Student: How does an antibody grip a mostly helical surface where charged arginines crowd around exposed aromatic rings? The target is an ANR family transcriptional regulator from Pasteurellaceae, and the binder is an Fv.

Target: MCKGRKMEMNYKELSGLAREVERAGDLSYAASVWHKAAGKAKKEANKQWAVRRAAFCERWCGRIEKEKNNDGAVVTTR

Starting Fv: VH: QITLKESGPTLVKPTQTLTLTCTVSGFSLTEYMVHWIRQPPGKALEWLGVIFTKGAKYYNAAFMSRLTITKDNSKNQVVLTMNNMDPVDTATYYCARIDEWVGTFAYWGQGTLVTVSS VL: DIQMTQSPSSLSASVGDRVTITCKASQDIRYYLAWYQQKPGKAPKLLIYDASNRYTGVPDRFSGSGYGTDFTFTISSLQPEDIATYFCQQYYFPPLTFGQGTKLEIK

Co-folded model of the target and the binder:
């Protein structure tokens, strides 16, 4: 089975995963992965990018509900 | 070069359904979400909603009962549908994209004025 | 919803004048505040983001400041091409909301 320690993700892999999860609208999970990506960033620009994306996800997380059945509607909260 | 362009009818009668199309270029709808924003003449801009790259949608509560946003990634098109139009819905309608570093709307379509009257 | 209130609603000034426009948020939005310029018949153009950062290509006579609920937009020396309506906008959380605008005219 997959061994998380031996397959520990670097910044590029974590930021890629965070981006895909964010694009899917799972903002709670995306924020978590962006924070992990920030922790792995060696370049300051990458760290700032990951932190900014994590913050976006966190701010929107409680304000959006994902479409679950492809009915095309998303119930808004404020 | 990132561009967005709104197209559709400029005159709609009350109770009719408005359908507007935003055609984008210079970026992929699989990578960036697109927002709809309108501006009644002489009034503040009003955010209508957004479609995420994987199809999740979020609508402003004030419009959600009659608003639908859909897209076709292969055609580079995002479609706004608004039911039961009323003269107060007369506005210039924009599609826009956030610059992800900036965090807000750096890219706007030219807008299309939709007039709702008998 | 976060309401954005601008002051003044209109303003008349001479070329070379310092112009100040204010924007107040109905609740704390930290620095998530943008300023836009809009000319008649045109889409808004982003000038300032994160309350004080100029967007790419924006002349340095345009500046912004503020944090929390009270924000200021300044044109340090008004030019003829600056005739427009100016809007603030919060992007702290949805729905994204805009000020009603300040119409700037040249005397």
């Amino acid at each position: 089975m997959c061994k998380g320690r031996k397959m520990e993700m670097n910044y590029k892999e974590l930021s890629g995963l965070a981006r895909e999860v964010e694009r899917a609208g799972d903002l709670s999970y995306a924020a978590s992965v962006w924070h992990k990506a920030a922790g792995k960033a060696k370049k300051e620009a990458n760290k700032q990018w990951a932190v900014r994306r994590a913050a976006f996800c966190e701010r929107w997380c409680g304000r959006i509900e994902k479409e679950k059945n492809n009915d095309g509607a998303v119930v808004t909260t404020r | 070069q990132i561009t967005l362009k709104e197209s559709g009818p400029t005159l709609v009668k009350p109770t009719q359904t408005l359908t507007l199309t935003c055609t984008v270029s210079g970026f992929s709808l699989t990578e960036y979400m697109v927002h709809w924003i309108r501006q009644p003449p002489g009034k503040a801009l009003e955010w209508l909603g957004v479609i995420f790259t994987k199809g999740a949608k979020y609508y402003n509560a004030a419009f959600m009962s009659r608003l639908t946003i859909t897209k076709d990634n292969s055609k580079n098109q995002v479609v706004l549908t608004m039911n039961n139009m009323d003269p107060v819905d007369t506005a210039t309608y924009y599609c826009a994209r956030i610059d992800e570093w900036v965090g807000t709307f750096a890219y706007w379509g030219q807008g299309t004025l939709v007039t709702v009257s008998s | 919803d976060i309401q954005m209130t601008q002051s003044p609603s209109s303003l008349s000034a001479s070329v070379g004048d310092r112009v100040t426009i204010t924007c107040k948020a109905s609740q704390d939005i930290r620095y998530y505040l943008a300023w836009y310029q809009q000319k008649p018949g045109k889409a808004p153009k982003l000038l300032i983001y994160d309350a004080s950062n100029r967007y790419t290509g924006v002349p340095d006579r345009f500046s912004g400041s503020g944090y929390g609920t009270d924000f200021t937009f300044t044109i340090s020396s008004l030019q003829p091409e600056d005739i427009a309506t100016y809007f603030c906008q919060q992007y702290y959380f949805p729905p994204l909301t805009f000020g009603q605008g300040t119409k700037l005219e040249i005397k």

Tutor: Every structure and binding verdict here is a prediction from a modeled interface, with nothing measured. Binder residues carry HC or LC for heavy or light chain, and residues without a chain label belong to the target. Numbering runs sequentially along each chain. Each round is compared with the parent, the best design so far.

Student: How is binding affected by HC V102T?

Tutor: Negatively, the prediction says. This CDR-H3 valine hydrogen-bonds to R52 through its backbone. Threonine could too, and the variant's pose is uncertain, so the contacts don't explain the loss.

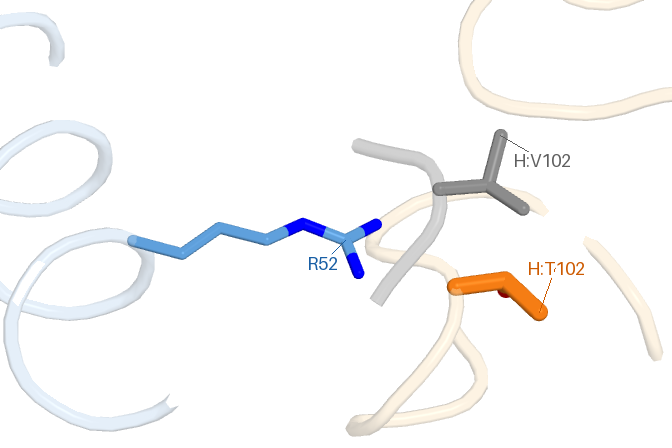
HC V102T beside target R52, with the old side chain gray, the new one orange and target residues blue. Dashes in these pictures mark polar contacts in a single prediction; only those that persist from model to model count as bonds in the text.

Student: How does LC Y32R compare with the parent?

Tutor: Its predicted affinity falls short. The CDR-L1 tyrosine lies against R59 and hydrogen-bonds to it. No reliable pose emerges, but arginine plausibly brings repulsion where a ring offered packing.

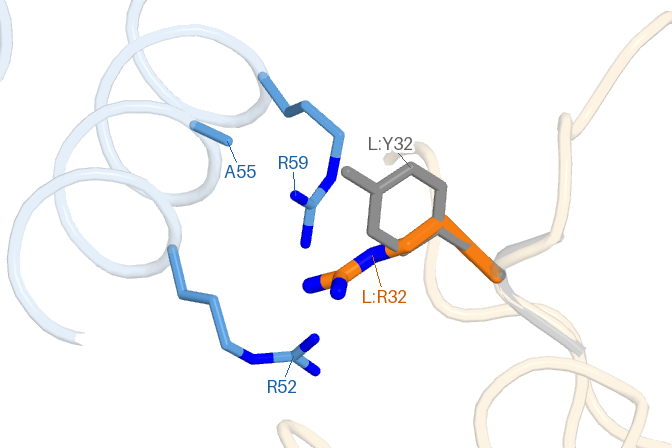
LC Y32R laid onto the parent's pose, with target R52, A55 and R59.

Student: Would LC Y91F be a gain or a loss?

Tutor: A predicted loss. This CDR-L3 tyrosine bonds to R59 through its backbone, while the mutation removes only the side-chain hydroxyl. Its target contact therefore offers no explanation.

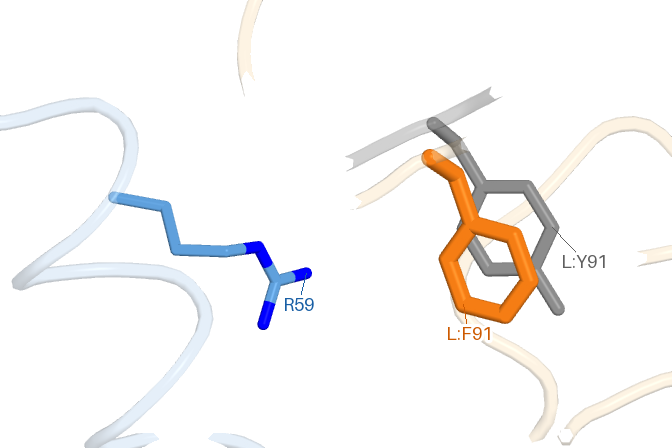
LC Y91F beside target R59.

Student: What is your view of HC F52E?

Tutor: Seemingly a large loss in modeled binding. The CDR-H2 phenylalanine rests on L27 and I64. The variant cannot be placed confidently, but burying a carboxylate against those hydrophobic side chains would probably be costly.

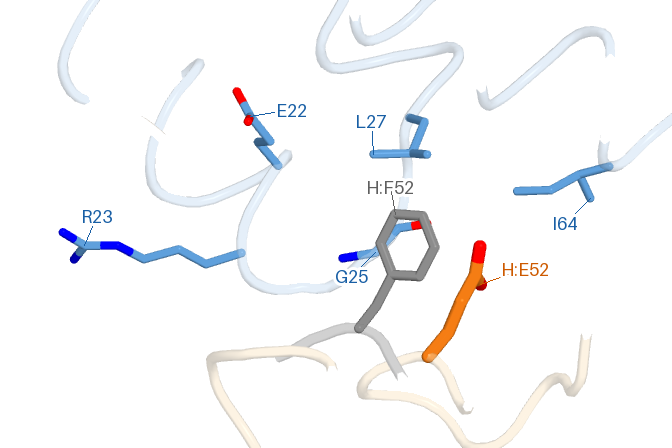
HC F52E among target E22, R23, G25, L27 and I64.

Student: Would you keep HC F52S or drop it?

Tutor: Drop it; predicted binding suffers badly, again without a dependable pose. Serine is uncharged, so charge alone cannot explain both results. The likely common cause is losing the ring that covers L27 and I64.

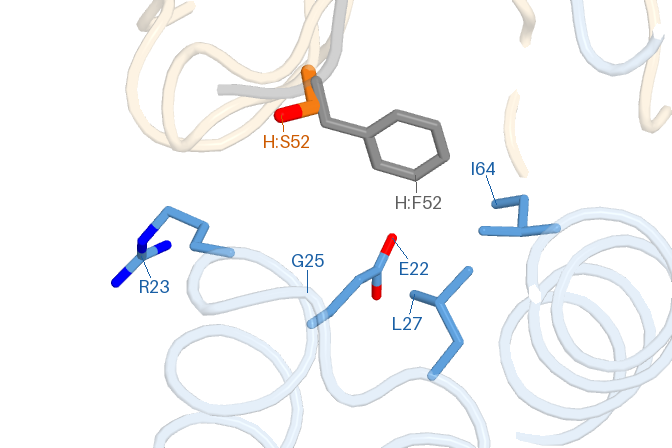
HC F52S among target E22, R23, G25, L27 and I64.

Student: How does HC K57T affect binding?

Tutor: Hardly at all in the model, so the parent stays. The CDR-H2 lysine forms a salt bridge with E67, whereas threonine makes no lasting contact and the pose shifts. The bridge may be worth little, as is common when water competes for both charges.

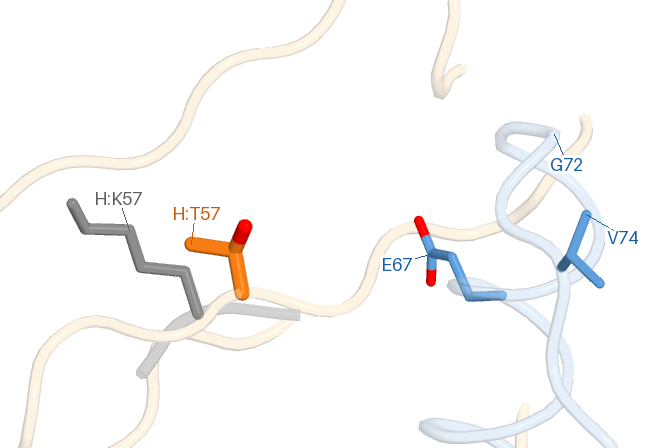
HC K57T near target E67, G72 and V74.

Student: How does HC W101R measure up to the parent?

Tutor: It falls short in computed affinity. This CDR-H3 tryptophan packs against Q48, W49 and R52, and its backbone bonds to R52. Arginine's placement is unresolved, but it presumably sacrifices a broad aromatic face while adding positive charge near R52.

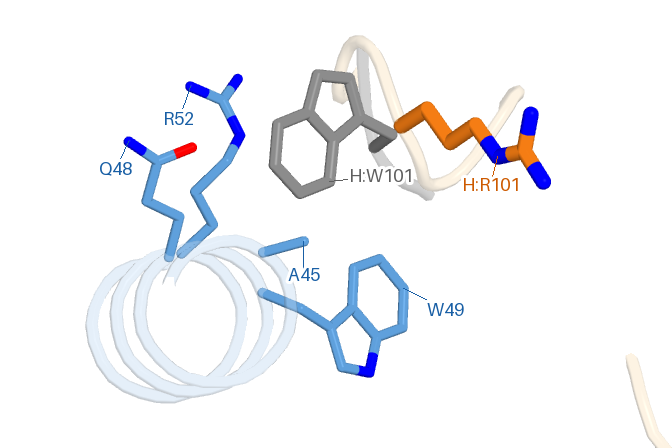
HC W101R laid onto the parent's pose, with target A45, Q48, W49 and R52.

Student: Is LC F93G a gain or a loss?

Tutor: A predicted gain, and it becomes the parent. The CDR-L3 phenylalanine leans on R63, which glycine only grazes, and HC Y58 loses its packing on W60. Reduced contact doesn't explain an improvement; perhaps glycine relieves crowding or lets the loop relax.

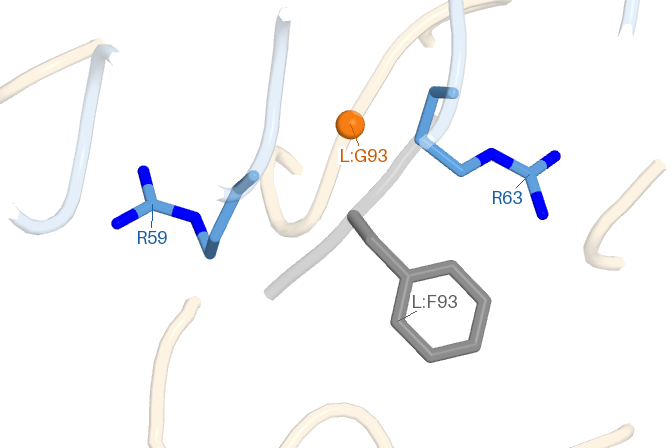
LC F93G beside target R59 and R63.

Student: How do you judge LC Y91L?

Tutor: Apparently a large loss in predicted binding, with no trustworthy pose. Tyrosine's backbone bond to R59 needs no particular side chain, yet phenylalanine and leucine both fare poorly. I infer that the ring and hydroxyl help position the loop.

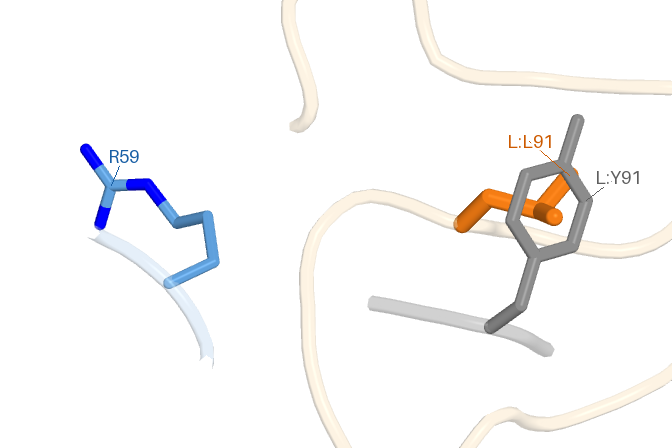
LC Y91L beside target R59.

Student: Should HC E100F stay or go?

Tutor: It goes; modeled binding drops sharply. This CDR-H3 glutamate forms a salt bridge with R19, packs against W49 and R53, and bonds to R53 through its backbone. Phenylalanine's pose is unclear, but losing the bridge and adding bulk probably outweigh any relief from the like charge of nearby E22.

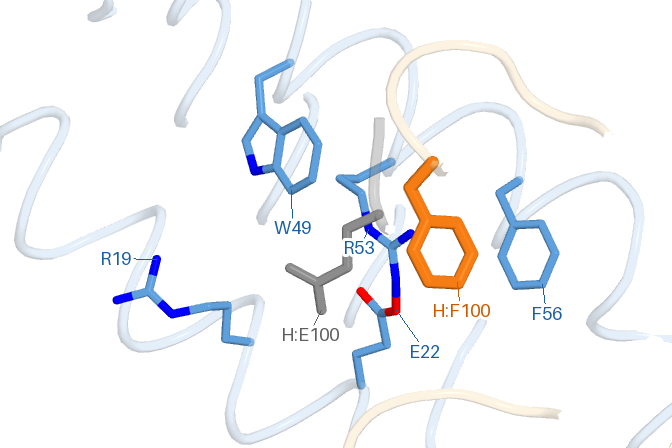
HC E100F among target R19, E22, W49, R53 and F56.

Student: What does HC E31W do to binding?

Tutor: Little, by prediction, so it isn't carried forward. In the current parent, this CDR-H1 glutamate rests against R23. Tryptophan packs on both R19 and R23 and makes a backbone hydrogen bond to R19, while HC T30 gains one to R23. Extra contacts need not bring a net benefit.

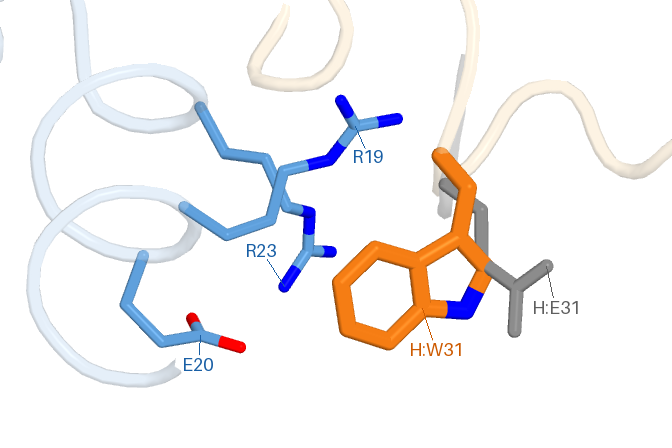
HC E31W near target R19, E20 and R23.

Student: How does HC A56L compare with the parent?

Tutor: It matches closely in expected affinity, so alanine stays. That CDR-H2 residue has no persistent target contact, whereas leucine reaches G25 and V75, and framework HC M64 gains V74. These target residues lie in loops, which may be too mobile to reward packing.

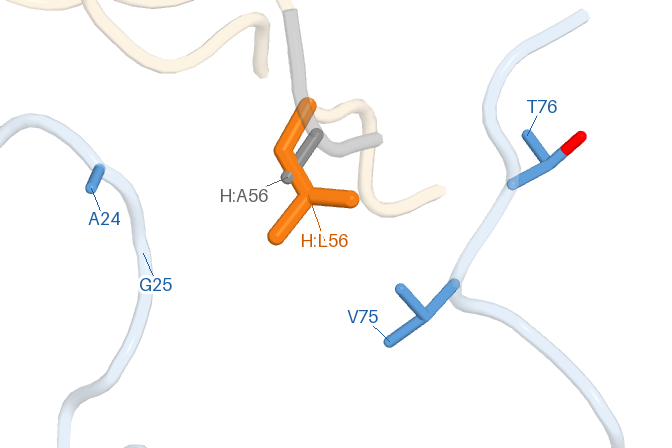
HC A56L near target A24, G25, V75 and T76.

Student: Would LC Y32Q be a gain or a loss?

Tutor: A large predicted loss, and the pose is uncertain. Glutamine can hydrogen-bond, but lacks the ring that tyrosine lays against R59. Since neutral glutamine and charged arginine both lose, the missing ring is a likelier explanation than repulsion alone.

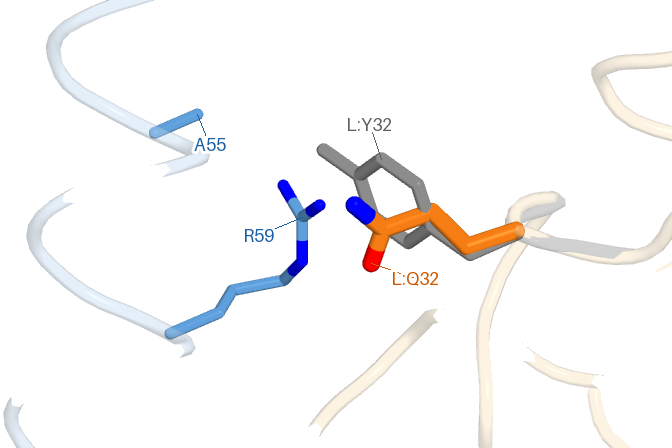
LC Y32Q laid onto the parent's pose, with target A55 and R59.

Student: What is your reading of HC W101H?

Tutor: Seemingly a heavy loss in computed binding. The model settles on no convincing pose, but histidine is probably too small and polar to cover Q48, W49 and R52. Together with the arginine result, that suggests tryptophan's whole surface matters.

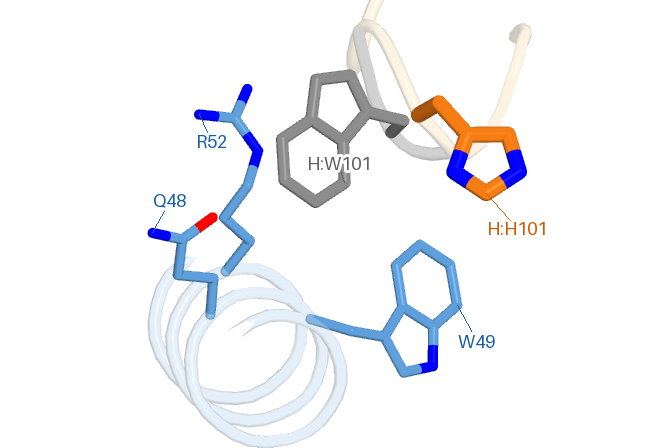
HC W101H laid onto the parent's pose, with target Q48, W49 and R52.

Student: Would you keep or drop LC Y92N?

Tutor: Keep it as the new parent; predicted binding improves greatly. The CDR-L3 tyrosine packs against R59 and bonds to it through the backbone, while asparagine merely brushes it. LC Y32 also loses its hydrogen bond to R59. However, HC Y58 regains W60 and HC I98 meets F56, so a smaller residue may let the heavy chain sit better on the target's aromatic rings.

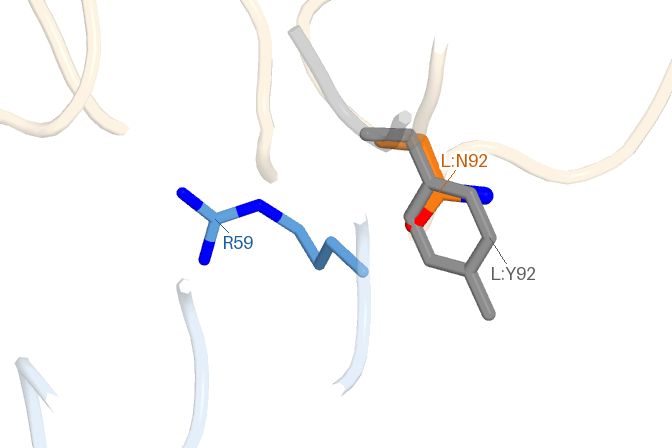
LC Y92N beside target R59.

Student: How is binding affected by HC T53P?

Tutor: Positively in the model, and it is carried forward. Proline keeps this CDR-H2 position against R23 but gives up threonine's hydrogen bond to that residue's backbone. HC F52 gains G25 and LC Y32 recovers its bond to R59, while HC E31 leaves R23 and HC Y58 leaves W60. Proline's rigidity may hold the loop in a suitable shape.

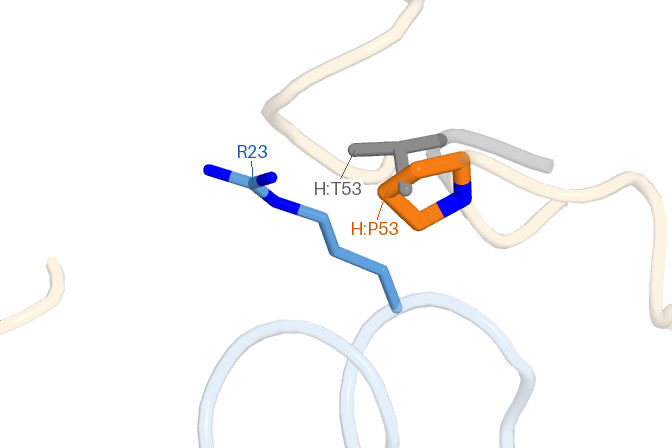
HC T53P beside target R23.

Student: Which design ranks highest overall?

Tutor: The one combining HC T53P with LC Y92N/F93G. It is predicted to bind far better than the start, with a confidently modeled interface.

Its sequence: VH: QITLKESGPTLVKPTQTLTLTCTVSGFSLTEYMVHWIRQPPGKALEWLGVIFPKGAKYYNAAFMSRLTITKDNSKNQVVLTMNNMDPVDTATYYCARIDEWVGTFAYWGQGTLVTVSS VL: DIQMTQSPSSLSASVGDRVTITCKASQDIRYYLAWYQQKPGKAPKLLIYDASNRYTGVPDRFSGSGYGTDFTFTISSLQPEDIATYFCQQYNGPPLTFGQGTKLEIK

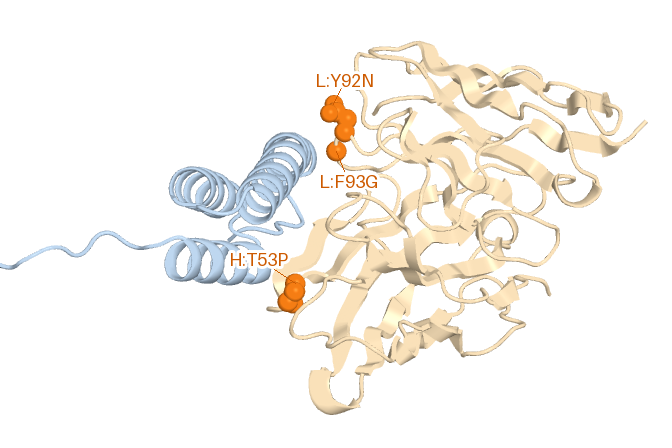
The final complex, target pale blue and binder pale orange, with the side chains changed by HC T53P and LC Y92N/F93G as orange spheres.

Student: So what does this target want from a binder?

Tutor: The predictions favor aromatic side chains at key packing sites: HC F52 on G25 and L27, HC W101 across Q48, W49 and R52, and LC Y32 against R59. They also favor acidic HC E100 facing R19, and retaining LC Y91 and HC V102, whose backbones bond to arginines.

In the final model, HC H35, HC W47, HC V50, LC P94 and LC L96 surround W60, HC M33 and HC I98 cover F56, and LC D50 pairs with R52, although no round tests those positions.

The predicted gains come from smaller residues at LC 92 and LC 93 and proline at HC 53, possibly through loop fit. Avoid trading the key rings for polar or charged groups, or HC E100 for a bulky hydrophobe, and don't expect added contacts at HC 31 or HC 56 to strengthen binding by themselves.